Scientist: The target is an ABM domain-containing protein from Thermodesulfobacteriota: MILLTIHMKVAPEKRQELTQAMVSLMISIRRRKGCLHCKFYYSAEDPNELCLFERWGSRQALTEHLRSEHFKVLLGAMSLLMEPHETRFFIEAPHFTIPGTENLCWMEMRQD

The starting nanobody, numbered sequentially, is: EVQLVESGGGLVQAGGSLRLSCVASGIDLSDDFMAWYRQPPGNERDWVATIFRTLINYADSVKGRFTVSRDNAKNTLYLQMNSLEPEDTATYYCWDFFDDIWGQGTLVTVSS

Predicted complex (target, then binder):
């Protein structure tokens, strides 16, 4: 079981547009084989802090998701609608057997 | 077949710089989930940096000194290492998450 969490910060004027894009994409993501959970949340403390929370049954299912056109569209929407360098991509895989992969991994979004 | 070949290691004085290369074949790096790891002598492999499309992250110990980048035309991943310290001495590996493939490594020795 693998957890994927994407923490985002959005400008207030773009929040509704991001939410609409995310709701549309989540329908497709939930239908993928191996998707156990996919939800989009707002922070109660800061409504411009957003979290996409995904659970995947296997490394292969997560790999196919990350390679998918739906995920490319997701990253594209995030790049256009969110504050640069405020996005954190987080993968937790508690049963990884590869040396040096026990650490939590997160990434910053870069604008290019 | 998928293959990763690291190069660019060597002996450098503390405070110096090196640029490591990881040349990939059998995969397209532009859409791949790649990481740099290092193994200090007599120790386990440590995570250094991860890159996936526009998402990048670094270990705290190298943040601000190391930069990961990619040249898609050459199908090559780079690690620019600046302000090197003796504790950066290690064999450096590139790793492909999707195919679970490691390179052979390239040795970096930082002298005081």
């Amino acid at each position: 079981m693998i957890l994927l969490t994407i923490h985002m910060k959005v400008a207030p004027e773009k929040r509704q547009e991001l939410t609409q894009a995310m709701v549309s994409l989540m329908i497709s993501i939930r239908r993928r084989k191996g998707c156990l959970h996919c939800k989009f949340y707002y922070s109660a403390e800061d409504p411009n802090e957003l979290c996409l929370f995904e659970r995947w049954g296997s490394r292969q299912a997560l790999t196919e998701h990350l390679r998918s056109e739906h995920f490319k569209v997701l990253l594209g929407a995030m790049s256009l609608l969110m504050e640069p360098h405020e996005t954190r991509f987080f993968i937790e895989a508690p049963h990884f057997t590869i040396p040096g992969t026990e650490n939590l991994c997160w990434m910053e979004m870069r604008q290019d | 077949e998928v293959q990763l070949v690291e190069s660019g290691g060597g002996l450098v004085q503390a405070g110096g710089s090196l640029r490591l290369s990881c040349v990939a074949s059998g995969i397209d790096l532009s859409d791949d989930f790649m990481a740099w790891y290092r193994q200090p002598p007599g120790n386990e492999r440590d995570w250094v940096a991860t890159i996936f499309r526009t998402l990048i992250n670094y270990a705290d110990s190298v943040k601000g000194r190391f930069t990961v980048s990619r040249d898609n035309a050459k199908n090559t991943l780079y690690l620019q290492m600046n302000s090197l310290e003796p504790e950066d001495t290690a064999t450096y590996y590139c790793w492909d998450f999707f195919d679970d493939i490691w390179g052979q490594g390239t040795l970096v020795t930082v002298s005081s």

All structures and binding effects here are computed, not measured, and may be mistaken.

The first swap is F98->V in the binder's CDR3, where phenylalanine rests against target T63, L66 and R67. What happens?

Colleague: The design ranks far worse, and no reliable pose emerges. Valine is probably too short to cover the helical surface that the ring reaches.

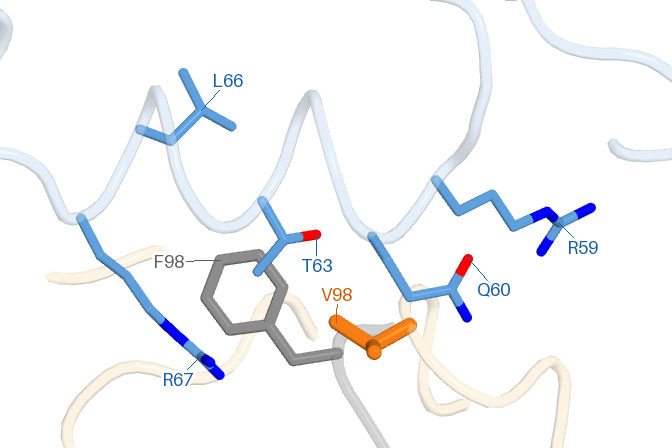
F98->V beside target T63, L66 and R67, with the old side chain gray, the new one orange and target residues blue. Each close-up shows one of several predicted models, with close polar atoms joined by dashes; the text goes by what most predictions agree on, which may be fewer bonds.

Scientist: In CDR2, N57 lies against target W106 and hydrogen-bonds to its backbone. What about N57->L?

Colleague: That is predicted to impair binding severely. The binder's placement becomes uncertain, but a bulky, nonpolar side chain may be a poor neighbor for the polar backbone of this target strand.

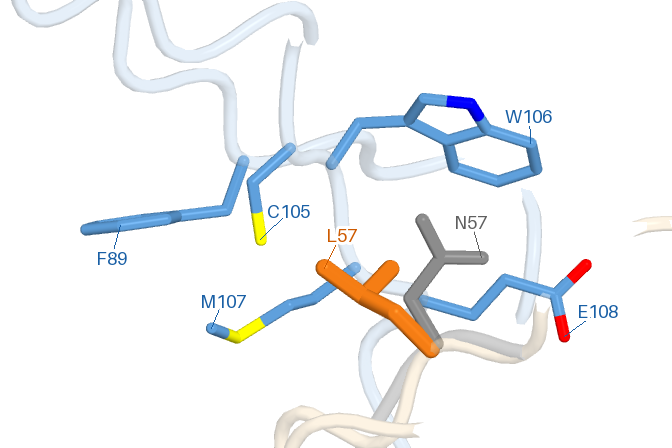
N57->L, overlaid on the earlier pose, near target C105, W106 and M107.

Scientist: And T54->I/L55->D? Binder T54 makes a backbone hydrogen bond with target R110, while L55 contacts target F89, M107 and M109.

Colleague: The pair is predicted to destabilize the complex greatly, leaving no dependable pose. Burying aspartate's charge among hydrophobic residues is a plausible cause, though the two effects cannot be separated.

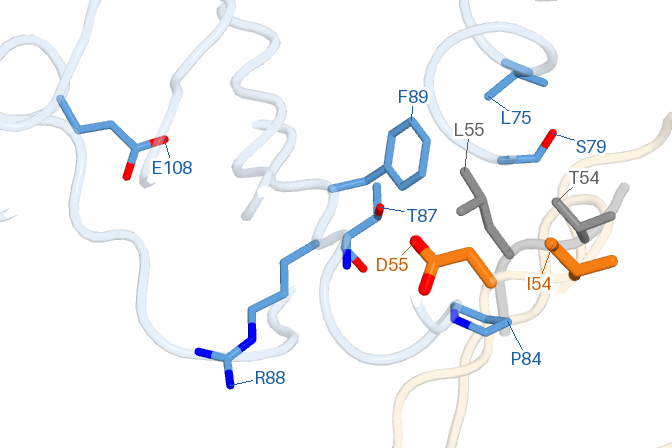
T54->I/L55->D with target L75, S79, T87 and F89.

Scientist: L55->V/N57->L changes the leucine touching target F89, M107 and M109, and the asparagine bonded to target W106. How does it fare?

Colleague: It ranks far worse, with no trustworthy placement. N57->L is damaging alone, so this says little about valine.

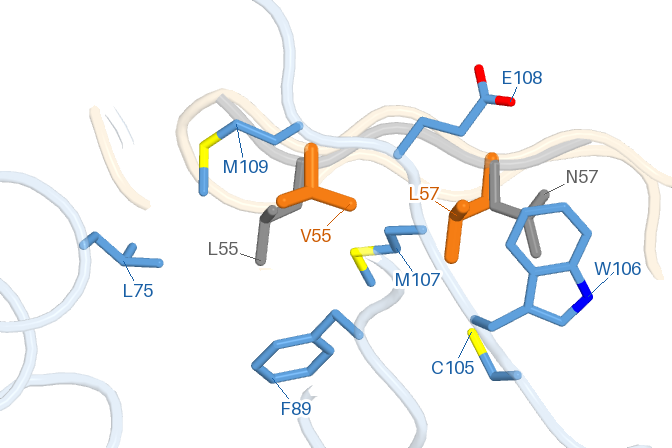
L55->V/N57->L, overlaid on the earlier pose, near target F89, W106 and M109.

Scientist: What does N57->I do at that same contact with target W106?

Colleague: It is predicted to impair binding sharply, again without a settled pose. Like leucine, isoleucine probably puts unsuitable hydrophobic bulk beside the strand. The starting sequence remains the template, the design on which further swaps are made.

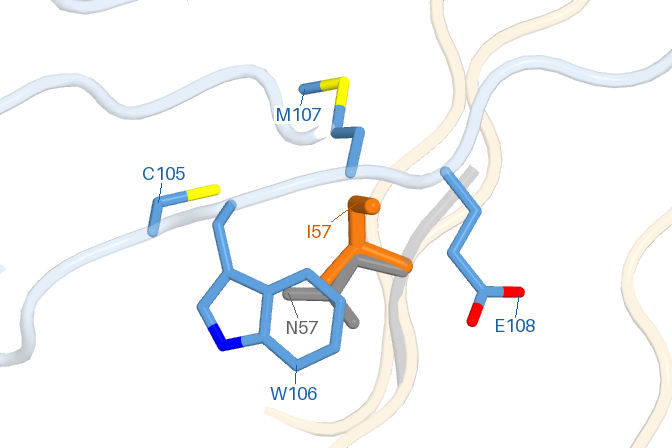
N57->I, overlaid on the earlier pose, beside target C105 through E108.

Scientist: Next is T50->M/T54->P in CDR2. Binder T50 touches target M107, and T54 has its backbone bond to target R110.

Colleague: This ranks better and becomes the template. M50 reaches target C105 as well as M107, while P54 keeps the backbone bond and adds contact with target L75 and M109. Elsewhere, binder W95 meets target P99, and binder R53 loses its hydrogen bond to target L66. Methionine may fill more hydrophobic space and proline may steady the loop, but neither can take the credit alone.

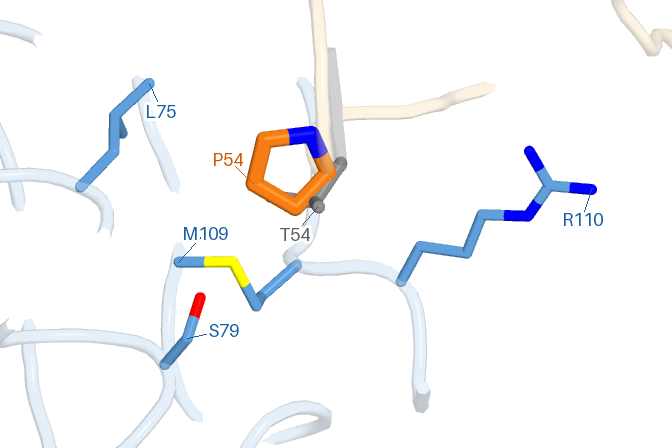
T54->P with target L75, S79, M109 and R110.

Scientist: In this template, N57 touches target W106 and M107 and still bonds to the W106 backbone. What comes of N57->G?

Colleague: The ranking is essentially unchanged, and the template keeps asparagine. Glycine only grazes those two residues, the pose shifts, and binder Y37 and W95 lose target P99. The asparagine's hydrogen bond thus seems dispensable here. Leucine and isoleucine more likely suffer from their nonpolar bulk, although they sit in a different template.

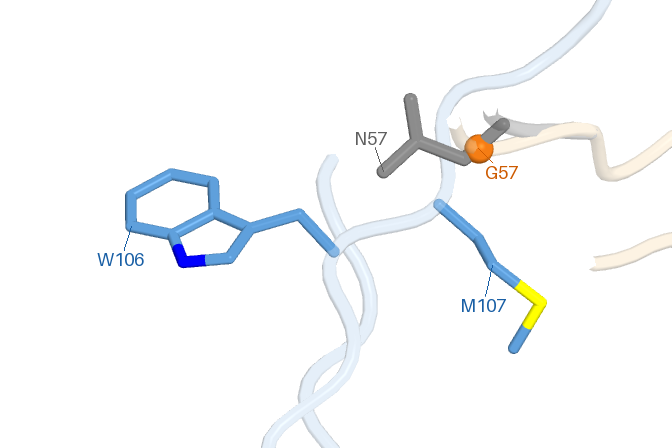
N57->G beside target W106 and M107.

Scientist: How about L55->F, where the leucine sits against target F89, M107 and M109?

Colleague: It is predicted to stabilize the complex and joins the template. F55 keeps those contacts and adds target L75, M78, T87, R88 and E108. Binder M50 also gains target I98, and binder F52 gains target F89 and M107. The larger ring appears to fill a mostly hydrophobic pocket between helix and strands that leucine only partly occupies.

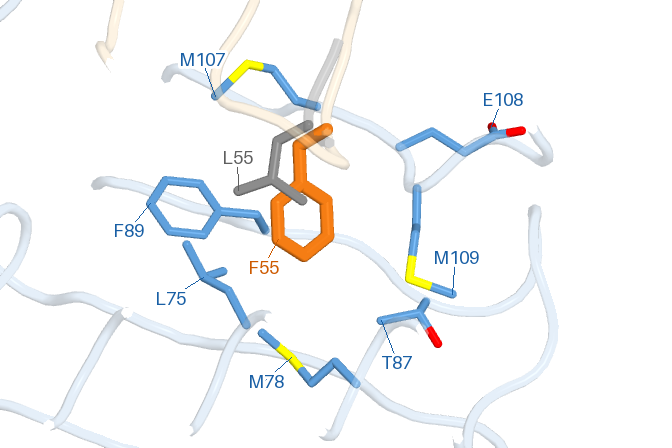
L55->F among target L75, M78, F89, M107 and M109.

Scientist: Binder P54 now touches target M109 and bonds through its backbone to target R110. What is the effect of P54->E?

Colleague: The design ranks far worse. Glutamate retains the backbone bond but loses M109. Gains elsewhere do not compensate: binder R53 engages target L66 and L75, and binder D100 forms a salt bridge with target R59. The loop may miss proline's rigidity, or a charge may be unwelcome beside the hydrophobic pocket.

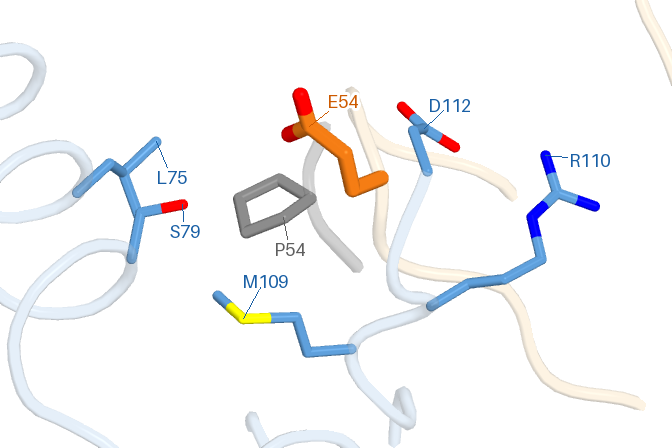
P54->E near target L75, M109 and R110.

Scientist: Then P54->L/F55->V, replacing the proline beside target M109 and R110 and the ring between target L75, M78, F89 and M107?

Colleague: Together they are predicted to impair binding greatly. L54 merely brushes target S79, and V55 retains only target T87 and F89. The pose shifts, with binder Y37 losing target P99 and binder W95 trading target I98 for F96. An underfilled pocket and a looser loop could both contribute.

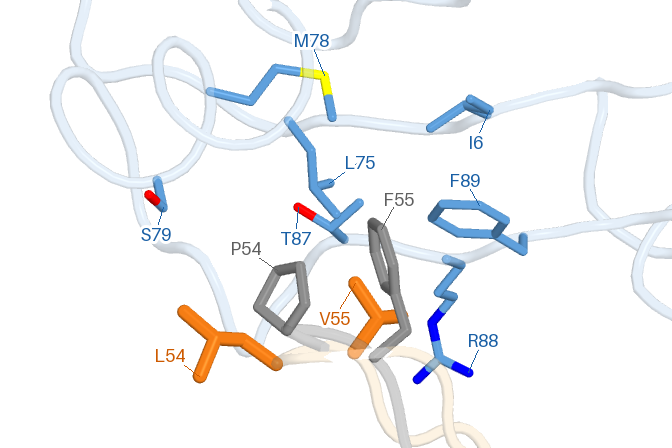
P54->L/F55->V with target L75, S79, T87 and F89.

Scientist: In CDR3, D99 forms a salt bridge with target R67. Where does D99->E land?

Colleague: It is predicted to improve binding, so the template takes E99. The salt bridge persists, and the contacts alone do not explain the gain. Perhaps the longer side chain reaches the arginine with less strain.

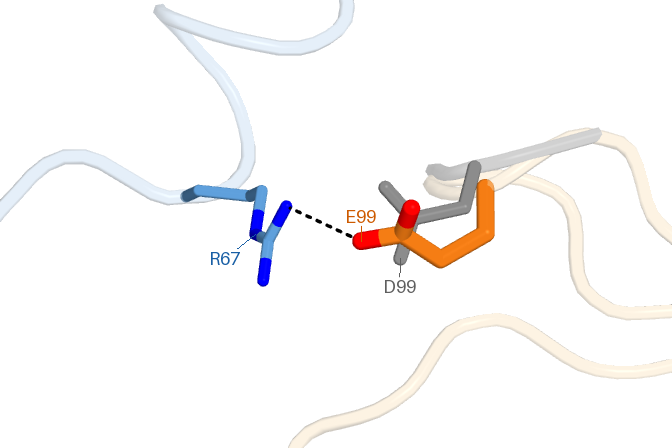
D99->E beside target R67.

Scientist: Consider F55->L/F97->I. Binder F55 occupies the pocket around target M78 and F89, while F97 touches target R59 and I98 and bonds to R59 through its own backbone.

Colleague: That design ranks far worse. L55 holds only target F89, M107 and M109. I97 keeps the hydrogen bond and target I98, but leans on target F96 instead of R59. Binder F33 also loses target L66 and I91, though binder D32 gains a salt bridge with target R67. Reduced aromatic packing is a likely cause, with each swap's share unknown.

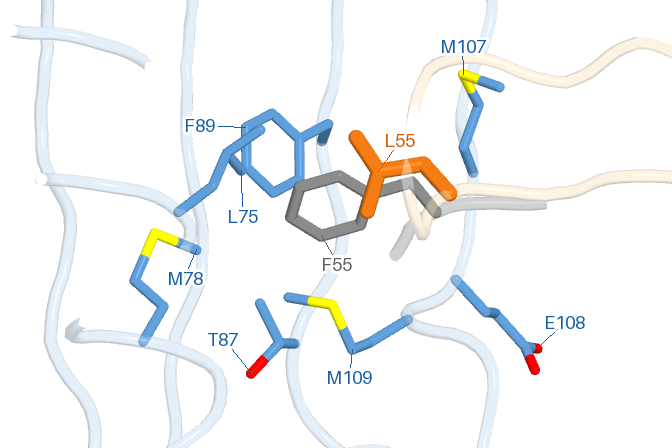
F55->L among target L75, M78, F89, M107 and M109.

Scientist: What about F98->P, at the ring covering target T63, L66 and R67?

Colleague: It is predicted to destabilize the complex substantially. Proline keeps T63 and R67, but both it and binder F33 lose target L66. As with valine, a smaller side chain seems unable to cover this patch, and proline may also distort CDR3.

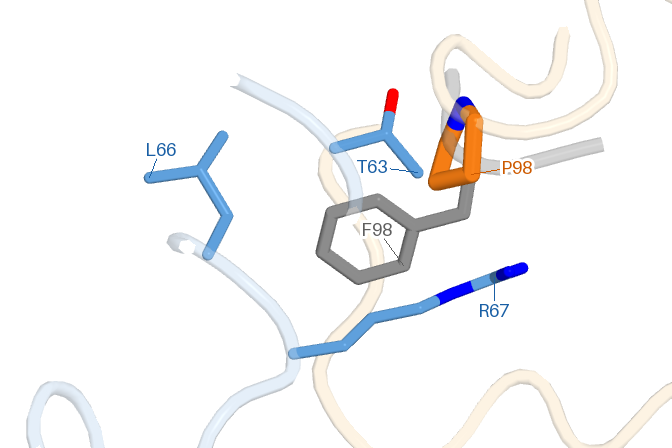
F98->P beside target T63, L66 and R67.

Scientist: Now P54->R/I56->P. Binder P54 contacts target L75 and M109 and bonds to R110. Binder I56 rests on target R110 and pairs with the backbone of target E108.

Colleague: This ranks far worse. Neither new residue keeps a steady target contact, the pose moves, and binder F33 loses target L66 and M107. Proline lacks an amide hydrogen and may break the backbone pairing, while arginine may suit its hydrophobic neighbors poorly. Either could be responsible.

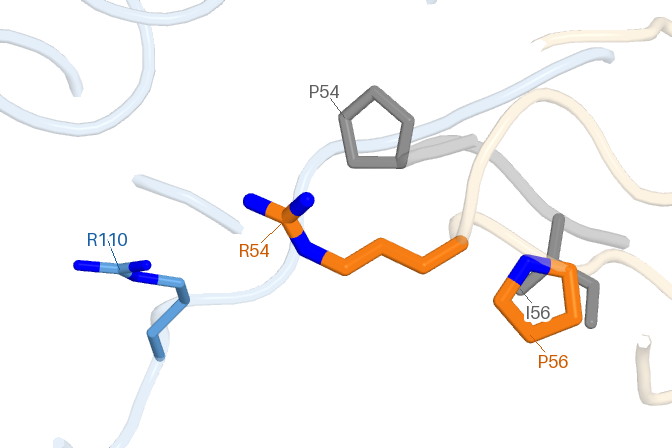
P54->R/I56->P near target R110, with the old binder overlaid on the new pose.

Scientist: And F97->E/F98->N? The first ring lies against target R59 and I98, the second against target T63, L66 and R67.

Colleague: These swaps are predicted to impair binding heavily, and no credible pose results. Despite the nearby target arginines, polar side chains probably cannot replace the broad packing surface of two rings.

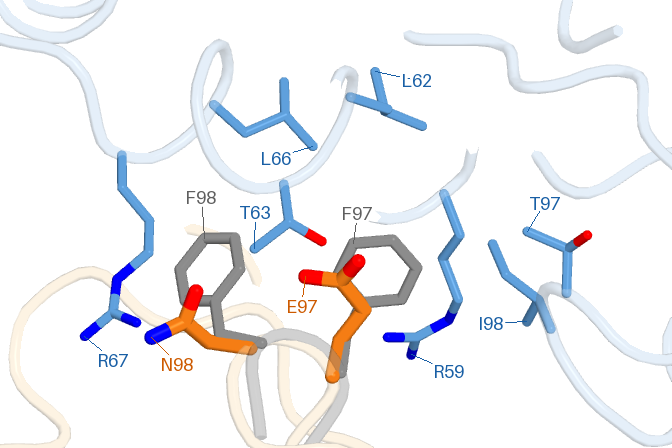
F97->E/F98->N, overlaid on the earlier pose, near target R59, T63, L66, R67 and I98.

Scientist: M50->T/F55->L restores two starting residues. Binder M50 touches target I98, C105 and M107, and F55 spans the pocket from target L75 and M78 to F89 and M109. What follows?

Colleague: The design ranks far worse than the template. T50 has no lasting target contact, L55 keeps only target F89, and binder Y37 and W95 lose target P99. The larger hydrophobic residues seem to support neighboring contacts too, though this pair does not isolate methionine's role.

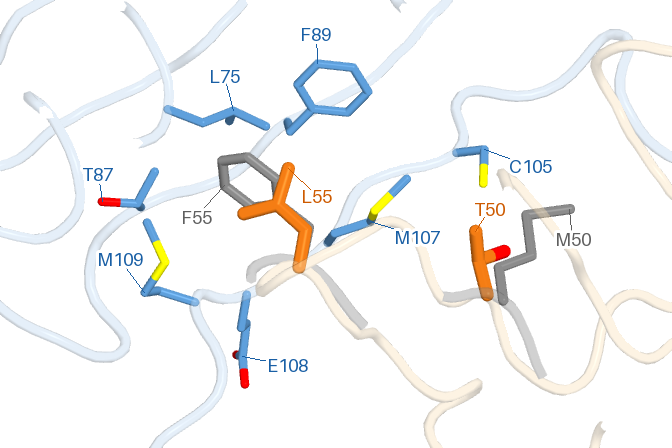
M50->T/F55->L with target L75, F89, C105 and M107.

Scientist: Which design is best overall?

Colleague: The template carrying T50->M/T54->P/L55->F/D99->E ranks far better than the start, with moderate confidence in its predicted interface. Its sequence is: EVQLVESGGGLVQAGGSLRLSCVASGIDLSDDFMAWYRQPPGNERDWVAMIFRPFINYADSVKGRFTVSRDNAKNTLYLQMNSLEPEDTATYYCWDFFEDIWGQGTLVTVSS

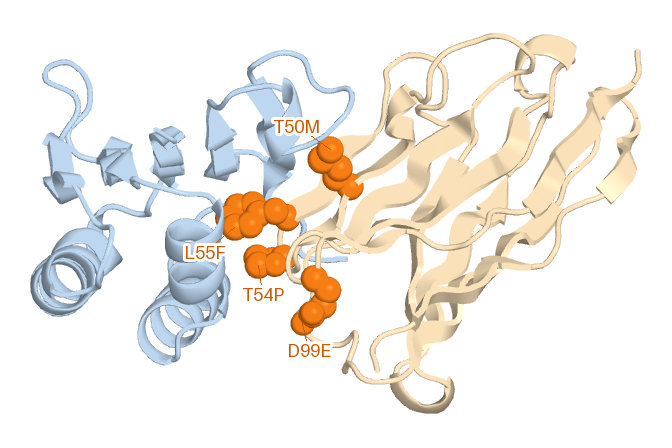
The final complex, with the target pale blue, the binder pale orange and side chains that differ from the start as orange spheres.

Scientist: So what does this target want from a binder?

Colleague: The predictions favor broad hydrophobic packing from CDR2 and CDR3. In CDR2, that means an aromatic ring at 55, in the pocket lined by target L75, M78, F89, M107 and M109. Methionine at 50 and proline at 54 are favored as a pair, with the backbones of binder 54 and 56 bonded to target R110 and E108.

In CDR3, they favor phenylalanine at 98 against target L66, and glutamate over aspartate at 99 facing target R67. The ring at binder 97 is probably worth keeping, though it is never swapped alone.

They disfavor leucine or isoleucine at binder 57, where asparagine or glycine serves, as well as glutamate at 54 and smaller side chains at 55 or 98. Aspartate at 55 and proline at 56 also look risky, on the evidence of paired swaps only.